The target is a plasmid stabilization system protein from Actinomycetes.

Target sequence: MSWTVWTEEIPAQTVLDMPVDLRRKTANFLRALAIEAGGAINLGRKPPGDAMDDFEVRYSLEVPGEPVIIEYMIMREAKEIRVSVLVWFH

Starting antibody Fv, numbered sequentially along each chain: VH: EVQLVESGGGLVQPGGSLRLSCAASGFTLSSYEMHWVRQAPGKGLEWVARIVPSNGDTNYADSVKGRFTISADTSKNTAYLQMNSLRAEDTAVYYCARDDIRRIIYDFDYWGQGTLVTVSS VL: DIQMTQSPSSLSASVGDRVTITCRASQDILLALAWYQQKPGKAPKLLIYSADNLQSGVPSRFSGSGSGTDFTLTISSLQPEDFATYYCQQGKDYPITFGQGTKVEIK

In silico complex, binder last:
């Protein structure tokens, strides 16, 4: 079962408010991030981004080339990443 | 319980107009994209239009652009499809469907029962 | 636009058969593929999202696989209630597009 994305309400609204091109890029990035994070967890490797806590559950990274920063959590049992913070600098 | 109920279909002459409604219950429109998908008799599914009720953004299929207008009234928890300049090829069952914006994928987890629009002389 | 092509257009099968339906996208859609079941006179029902994730309430005999451009829906042991038309749908970009459908009939 492939890893999926779940965003919290405020991050989801932020994505919806983006211009169409940025919205598309951000959505595609999040989908790819879930695949990469799931792969890393399955191999016992560090997920993408910088760990934000001592438990290595929460990670932060920038969407490459875009003014968007993402915080996400690893949800192993559900096989998903949960996007808890998404900041769009505009 | 999530429900979507379409209404407003019927028989109309070419060049006429109809307004379809999609009443939502069990959820608030602001957390979803709302879509219309149609199915001509004996044919497959064709996406028609979408709206983001929280900010009013819309997109349309080329086949209906300029003739159809999707809208939403969040105070009534209802989406609408205004169909003008109707043609015989618009004859179809029209479904409303929702897409949970939190999943960052475009799929339709709940659909209404559909309402039939027949465009005929 | 992303075109979705299903194969076969129809098939006949008996209860208990393993059924496989394929869907091809005209360009890479990663895992953004959904499968729907539609019975006559009814709305489509979501079965599989993100290529291989089973929707809540859908029997485990349904499974999905694939990524990129080639996807498969499998029914491991066909039941009487599974005779229906099945559609794939890409969820990567607007316009949203569906495959033409696969009708599964009683042999």
């Amino acid at each position: 079962m492939s890893w999926t994305v779940w965003t919290e309400e405020i991050p989801a609204q932020t994505v919806l408010d983006m211009p169409v091109d940025l919205r598309r890029k951000t959505a595609n990035f999040l989908r790819a991030l879930a695949i990469e994070a799931g792969g890393a967890i399955n191999l016992g490797r560090k997920p993408p981004g910088d760990a934000m806590d001592d438990f290595e559950v929460r990670y932060s990274l920038e969407v490459p080339g875009e003014p968007v920063i993402i915080e996400y959590m690893i949800m192993r049992e559900a096989k998903e990443i949960r996007v808890s913070v998404l900041v769009w600098f505009h | 319980e999530v429900q979507l109920v379409e209404s407003g279909g019927g028989l109309v002459q070419p060049g006429g107009s109809l307004r379809l409604s999609c009443a939502a219950s069990g959820f608030t429109l602001s957390s979803y994209e709302m879509h219309w998908v149609r199915q001509a008799p004996g044919k497959g599914l064709e996406w028609v239009a979408r709206i983001v009720p929280s900010n009013g953004d819309t997109n349309y299929a080329d086949s209906v652009k300029g003739r159809f207008t999707i809208s939403a009234d969040t105070s009534k928890n209802t989406a609408y499809l205004q169909m003008n300049s109707l043609r015989a090829e618009d004859t179809a069952v029209y479904y409303c469907a929702r897409d949970d914006i939190r999943r960052i994928i475009y799929d339709f987890d709940y659909w209404g029962q559909g309402t039939l629009v027949t465009v005929s002389s | 636009d992303i075109q979705m092509t299903q194969s076969p257009s129809s098939l006949s099968a008996s209860v208990g058969d393993r059924v496989t339906i394929t869907c091809r996208a005209s360009q890479d859609i990663l895992l953004a593929l959904a499968w729907y079941q539609q019975k006559p006179g009814k709305a489509p029902k979501l079965l599989i999202y993100s290529a291989d994730n089973l929707q809540s309430g859908v029997p485990s005999r349904f499974s999905g696989s694939g990524s990129g451009t080639d996807f498969t829906l499998t029914i491991s042991s066909l039941q009487p209630e599974d005779f229906a038309t099945y559609y794939c749908q890409q969820g990567k970009d607007y316009p949203i597009t569906f495959g033409q459908g696969t009708k599964v009939e009683i042999k």

All structures and binding effects here are model predictions, and experiments might show something different.

## Design 1: light-chain 32

What does light-chain p.Ala32Ser do in CDR-L1? It is expected to enhance affinity. Alanine and serine both only graze target Arg31, but the backbone of light-chain Lys92 gains a hydrogen bond to that arginine. The added hydroxyl may help indirectly, by settling the neighboring loops. This design becomes the parent, the best so far, on which further changes are made.

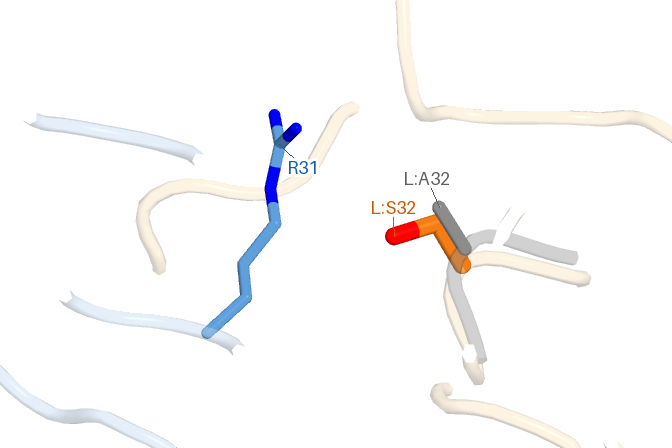
Light-chain p.Ala32Ser beside target Arg31, with the old side chain gray, the new one orange and target residues blue. The close-ups each come from a single predicted structure, whose polar contacts are dashed; the text follows the consensus of the predictions, so the two can differ.

## Design 2: heavy-chain 52 and 104

How do heavy-chain p.Val52Ala and p.Ile104Val fare together? They give a better predicted binder. In CDR-H2, Ala52 still rests against target Leu16. In CDR-H3, Val104 trades packing on target Thr7 for Arg31, while keeping Val5, Ala27, Leu30 and its backbone hydrogen bond to Arg31. Light-chain Leu30 also reaches target Ala32 and Ile35.

Smaller hydrophobic side chains may let the antibody sit closer, though neither change can be credited alone. Both carry forward.

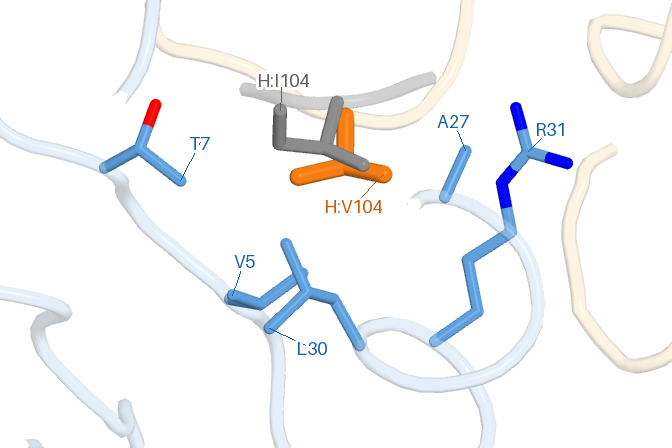
Heavy-chain p.Ile104Val with target Val5, Thr7, Ala27, Leu30 and Arg31.

## Design 3: light-chain 92

What follows from light-chain p.Lys92Tyr in CDR-L3? It is expected to reduce affinity sharply. Tyrosine packs against target Asn28 but lacks the backbone hydrogen bond to Arg31 that lysine made. Heavy-chain Asn55, Arg102 and Val104 lose contacts with target Asp17, Thr7 and Arg31, respectively.

New contacts, including a salt bridge from heavy-chain Glu33 to target Arg23, apparently do not compensate for this rearrangement. The parent stays.

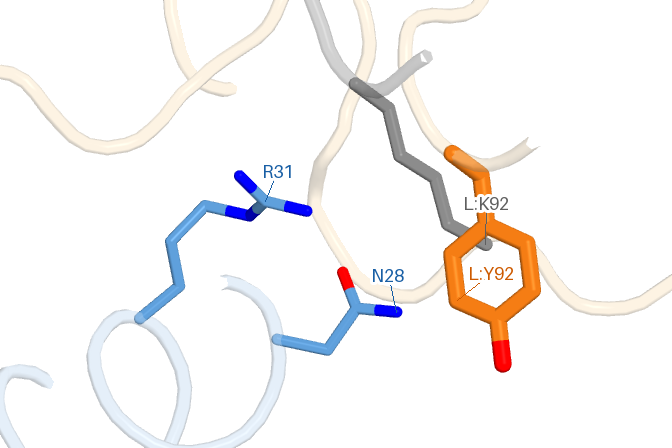
Light-chain p.Lys92Tyr with target Asn28 and Arg31.

## Design 4: light-chain 32

What happens when light-chain p.Ser32Ala restores the original residue? The design is a much poorer predicted binder, and no reliable binding arrangement emerges. Serine's faint contact with target Arg31 does not explain so large an effect. The starting antibody docks with alanine here, so the hydroxyl may matter more alongside the smaller heavy-chain residues. Ser32 is kept.

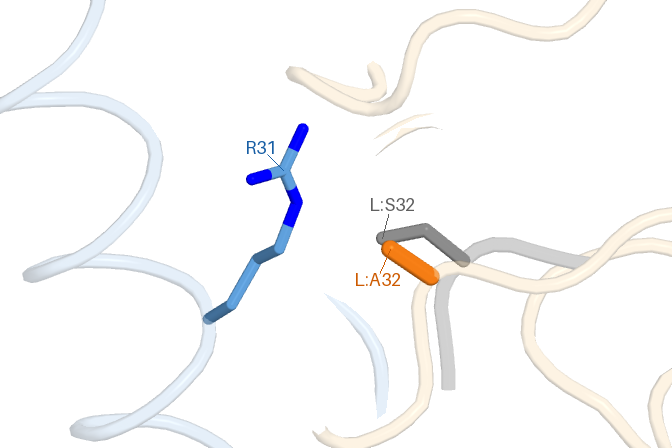
Light-chain p.Ser32Ala near target Arg31.

## Design 5: heavy-chain 29 and light-chain 92

What comes of pairing heavy-chain p.Leu29Ile with light-chain p.Lys92Tyr? The pair is expected to reduce affinity. Heavy-chain position 29, in CDR-H1, makes no lasting target contact with either residue. Tyr92 packs on target Asn28 and this time keeps the backbone bond to Arg31, but heavy-chain Val104 again loses its packing on that arginine. That loss may contribute, and neither change is kept.

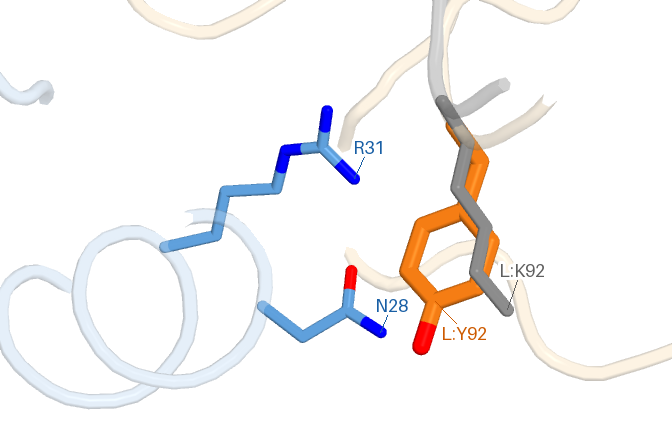
Light-chain p.Lys92Tyr beside target Asn28 and Arg31.

## Design 6: heavy-chain 103 and light-chain 92

How does heavy-chain p.Arg103Lys combine with light-chain p.Lys92Tyr? Predicted affinity is about unchanged. Lys103, in CDR-H3, lies against target Trp6 as arginine did, although heavy-chain Arg102 loses contact with that ring. Tyr92 hydrogen-bonds to target Asn28, packs on Asn28 and Arg31, and retains the backbone bond to Arg31. This fuller fit may be why tyrosine is tolerated here. The parent stands.

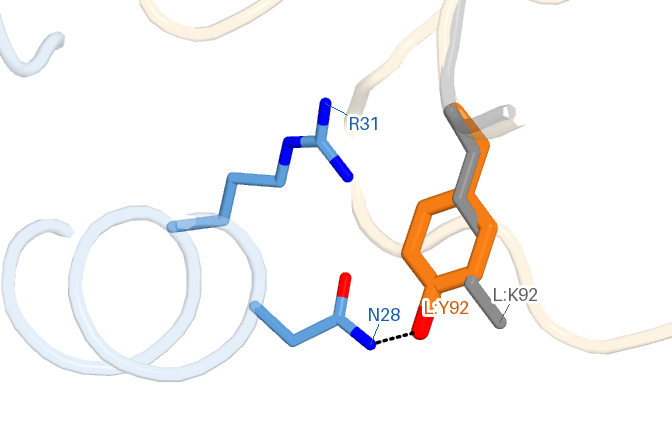
Light-chain p.Lys92Tyr and target residues Asn28 and Arg31.

## Design 7: heavy-chain 52 and 100

What is the effect of heavy-chain p.Ala52Leu with p.Asp100Gly? The result is a far poorer predicted binder that cannot be placed confidently on the target. In the parent, Ala52 packs on target Leu16 and Asp100 just brushes Trp6. Leucine may be too bulky, or glycine may loosen CDR-H3. The causes cannot be separated, and both changes are dropped.

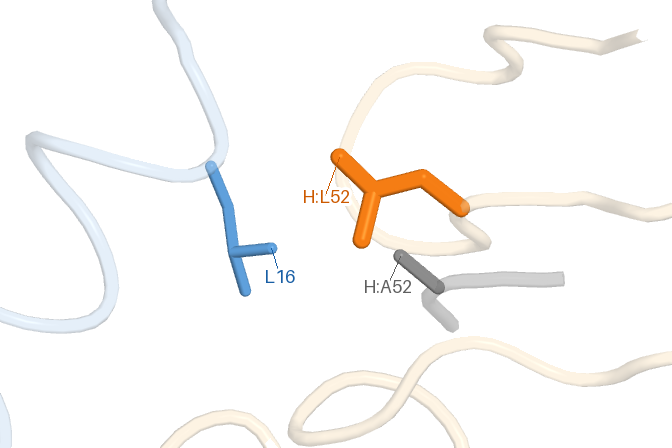
Heavy-chain p.Ala52Leu near target Leu16.

## Design 8: heavy-chain 33 and 103

Where do heavy-chain p.Glu33Asn and p.Arg103Lys lead? Together they are expected to enhance affinity. Asn33, in CDR-H1, only skims target Leu16, as glutamate did, and Lys103 maintains the packing on Trp6. Heavy-chain Arg102 gains packing on target Glu8 but loses a backbone hydrogen bond to Thr7, and light-chain Gly91 loses its bond to target Arg31.

These contacts do not clearly explain the gain, though removing a charge beside hydrophobic Leu16 might help. Both changes enter the new parent.

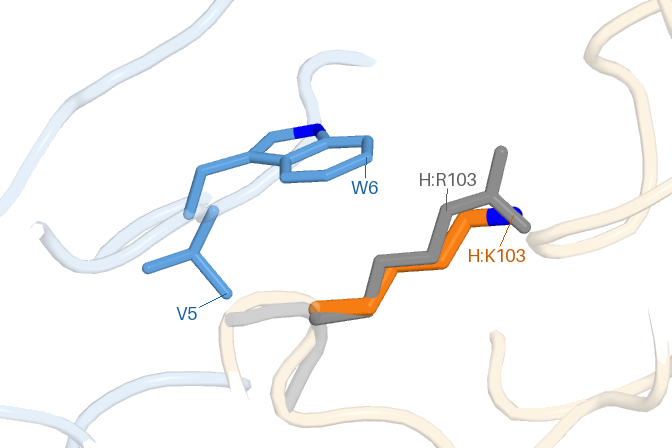
Heavy-chain p.Arg103Lys with target Val5 and Trp6.

## Design 9: heavy-chain 103 and light-chain 92

What do heavy-chain p.Lys103Arg and light-chain p.Lys92Tyr do to this parent? They make a comparable predicted binder. Arginine takes over the packing on target Trp6, and Tyr92 adds packing on Asn28 and Arg31 and a hydrogen bond to Asn28. Heavy-chain Arg102 regains its bond to target Thr7 but leaves Glu8, and heavy-chain Ile105 comes away from target Arg31. Gains and losses seem to balance, and the parent is retained.

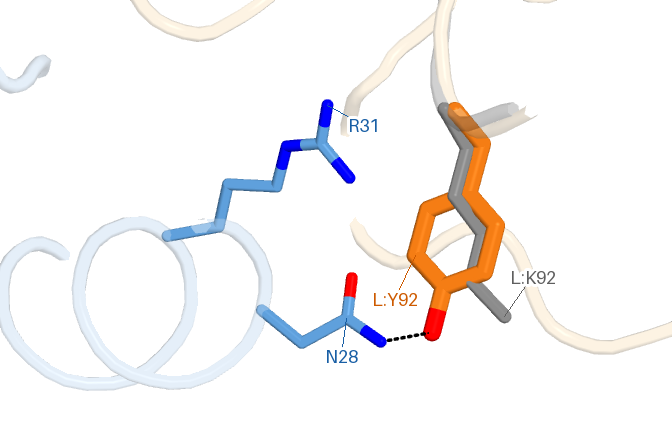
Light-chain p.Lys92Tyr next to target Asn28 and Arg31.

## Design 10: light-chain 53

How does light-chain p.Asn53His play out in CDR-L2? Expected affinity stays much the same. Histidine preserves asparagine's hydrogen bond to the backbone of target Ser2 and adds packing on Met1, Ser2 and Thr4. Either polar side chain seems to serve here, and extra contact with the target's N-terminus brings no evident benefit. Asn53 remains.

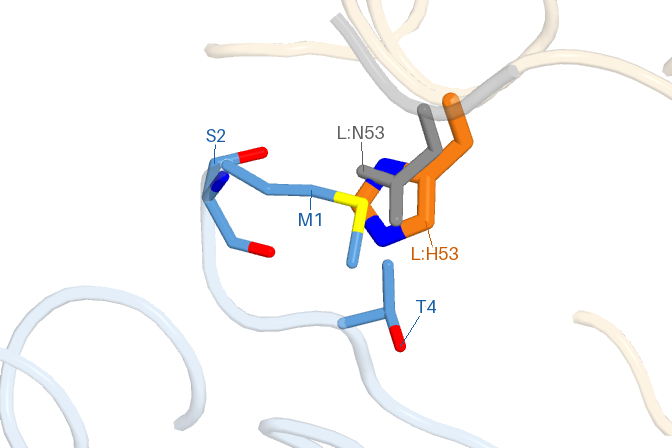
Light-chain p.Asn53His with target Met1, Ser2 and Thr4.

## Design 11: light-chain 92 and 93

What results from light-chain p.Lys92Leu with p.Asp93Gly? This is a poorer predicted binder. Leu92 keeps the backbone bond to target Arg31 and packs against it, but Gly93 gives up aspartate's contact with target Arg24. Light-chain Leu30 also slips off target Ala32. Losing an acidic side chain beside an arginine is a plausible cost, though leucine may share responsibility. Neither change carries forward.

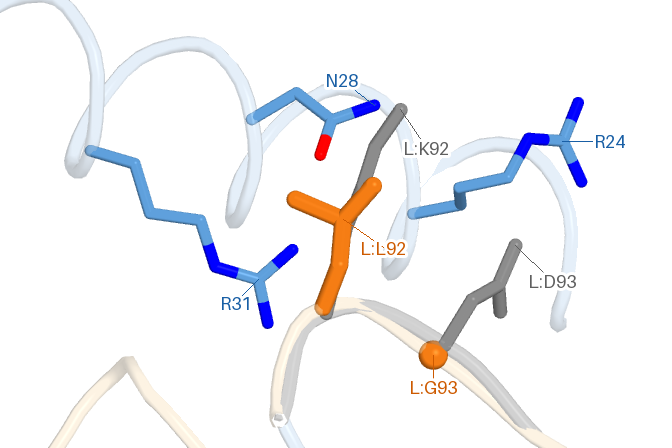
Light-chain p.Lys92Leu and p.Asp93Gly with target Arg24, Asn28 and Arg31.

## Design 12: light-chain 49

What about light-chain p.Tyr49Phe, in the framework? Predicted affinity hardly moves. Both rings make only glancing contact with target Thr4, so the hydroxyl appears dispensable. Light-chain Gly91 recovers its backbone bond to target Arg31 without a clear benefit, and the parent stays.

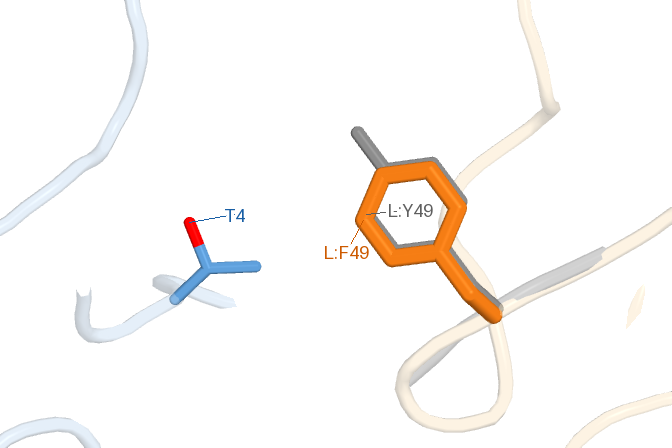
Light-chain p.Tyr49Phe near target Thr4.

## Design 13: heavy-chain 54 and light-chain 52

How do heavy-chain p.Ser54Ile and light-chain p.Asp52Phe affect the design? They are expected to reduce affinity greatly, leaving no dependable model of the complex. In the parent, Ser54 hydrogen-bonds to target Gln13, while Asp52 packs on target Met1 and Ser2 and bonds to the serine's side chain and backbone. Hydrophobic side chains cannot supply those bonds, so either change could be responsible. Both are discarded.

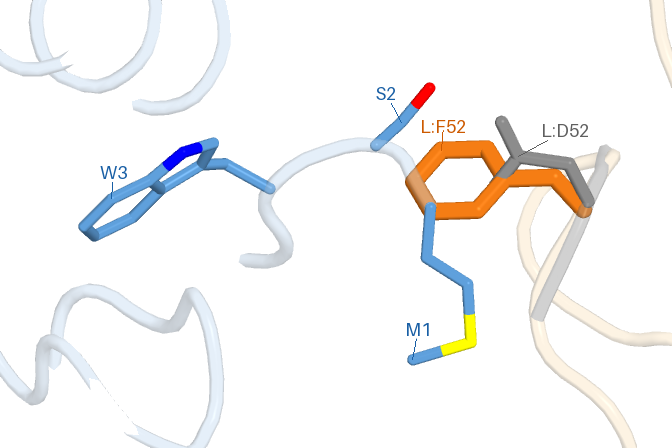
Light-chain p.Asp52Phe, laid onto the parent's pose, with target Met1, Ser2 and Trp3.

## Design 14: heavy-chain 52 and 103

What happens with heavy-chain p.Ala52Lys and p.Lys103Tyr? The design is a much poorer predicted binder, and its position on the target is uncertain. Lysine puts a long, charged side chain where alanine met target Leu16, and tyrosine puts a rigid ring where flexible lysine lay on Trp6. Crowding at position 52 would fit design 7 too, but neither design isolates it. The parent holds.

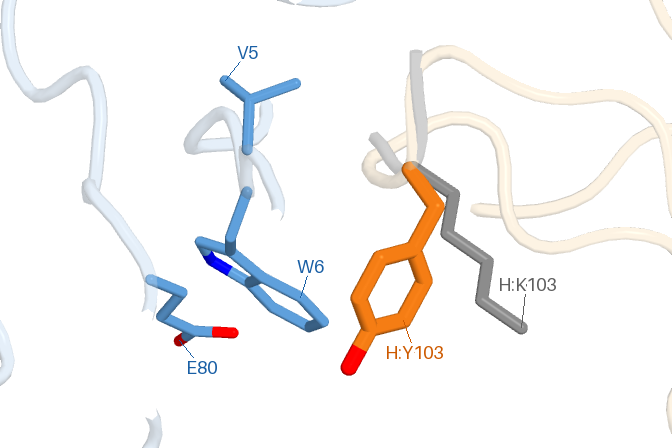
Heavy-chain p.Lys103Tyr with target Val5, Trp6 and Glu80.

## Design 15: heavy-chain 31 and light-chain 93

How does heavy-chain p.Ser31Asp fare with light-chain p.Asp93Val? The combination is expected to reduce affinity steeply and yields no trustworthy docking. Ser31 hydrogen-bonds to target Glu9 in the parent, so aspartate there probably meets charge repulsion. Valine removes the acidic side chain beside target Arg24, as glycine did in design 11. Either may hurt, and neither is kept.

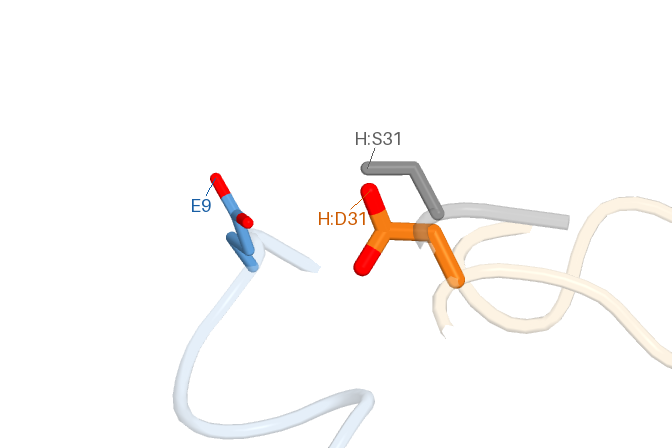
Heavy-chain p.Ser31Asp near target Glu9.

## Design 16: heavy-chain 106 and light-chain 53

What follows from heavy-chain p.Tyr106Pro with light-chain p.Asn53Ser? They produce a far poorer predicted binder. Ser53 loses the hydrogen bond to the target Ser2 backbone, which asparagine and histidine both make, and merely brushes Thr4. Pro106, like tyrosine, has little contact with target Arg31, but could distort CDR-H3. The lost bond, the loop's shape or both may matter. The parent is unchanged.

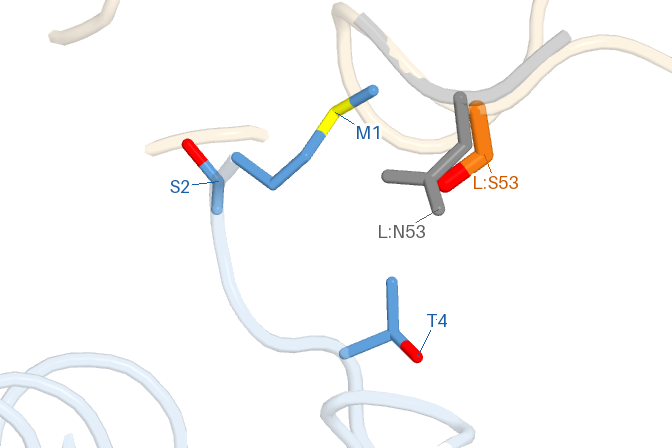
Light-chain p.Asn53Ser with target Met1, Ser2 and Thr4.

## Design 17: heavy-chain 30 and light-chain 92

What do heavy-chain p.Ser30Thr and light-chain p.Lys92Tyr bring? Expected affinity is essentially level with the parent's. Thr30 keeps serine's hydrogen bond to target Gln13, which comes from the backbone and so needs no particular side chain. Tyr92 holds the backbone bond to target Arg31, and both packs on and hydrogen-bonds to Asn28. Tyrosine here has broken even only when that Asn28 bond forms. The parent is kept.

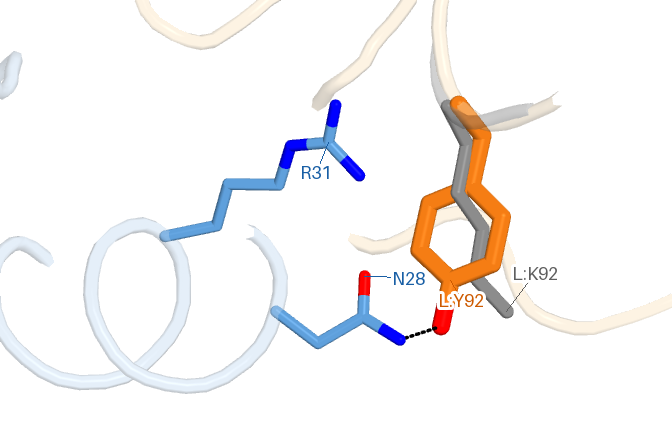
Light-chain p.Lys92Tyr shown with target Asn28 and Arg31.

## The resulting antibody

Design 8 is the best overall and a far better predicted binder than the start, with a confidently modelled interface. It carries heavy-chain p.Glu33Asn, p.Val52Ala, p.Arg103Lys and p.Ile104Val, plus light-chain p.Ala32Ser.

Its sequence: VH: EVQLVESGGGLVQPGGSLRLSCAASGFTLSSYNMHWVRQAPGKGLEWVARIAPSNGDTNYADSVKGRFTISADTSKNTAYLQMNSLRAEDTAVYYCARDDIRKVIYDFDYWGQGTLVTVSS VL: DIQMTQSPSSLSASVGDRVTITCRASQDILLSLAWYQQKPGKAPKLLIYSADNLQSGVPSRFSGSGSGTDFTLTISSLQPEDFATYYCQQGKDYPITFGQGTKVEIK

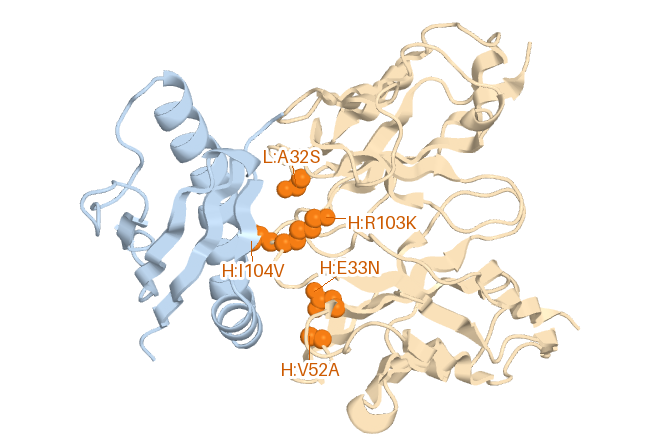
The whole final complex, with the target pale blue, the antibody pale orange and side chains that differ from the start as orange spheres.

## What this target wants

The predictions favor a CDR-H3 that follows the target's N-terminal strand and reaches the nearby helices. Heavy-chain Ile101 covers target Ala12, Gln13 and Leu16, and heavy-chain Arg102 pairs backbone to backbone with target Thr7. A long, basic side chain at heavy-chain 103 lies on target Trp6, and a compact hydrophobic one at 104 fits among target Val5, Ala27, Leu30 and Arg31.

Target Arg31 is a hub, bonded by the backbones of heavy-chain 104 and light-chain 92. Serine is favored nearby at light-chain 32, while light-chain Leu30 and Leu31 cover target Ile35. Beside target Leu16, the best design has small heavy-chain Ala52 and neutral Asn33.

Around the rim, the predictions favor polar partners. Heavy-chain Ser31, Ser54, Asn55 and Asp57 meet target Glu9, Gln13, Asp17 and Arg23, respectively. Light-chain Asp52 and asparagine or histidine at 53 hold target Ser2, and light-chain Asp93 lies against target Arg24.

They argue against alanine at light-chain 32 and show no gain from tyrosine at light-chain 92. On the weaker evidence of paired changes, they also discourage bulk at heavy-chain 52, an acid facing target Glu9, glycine or proline substitutions in CDR-H3, and nonpolar replacements for the rim's polar residues.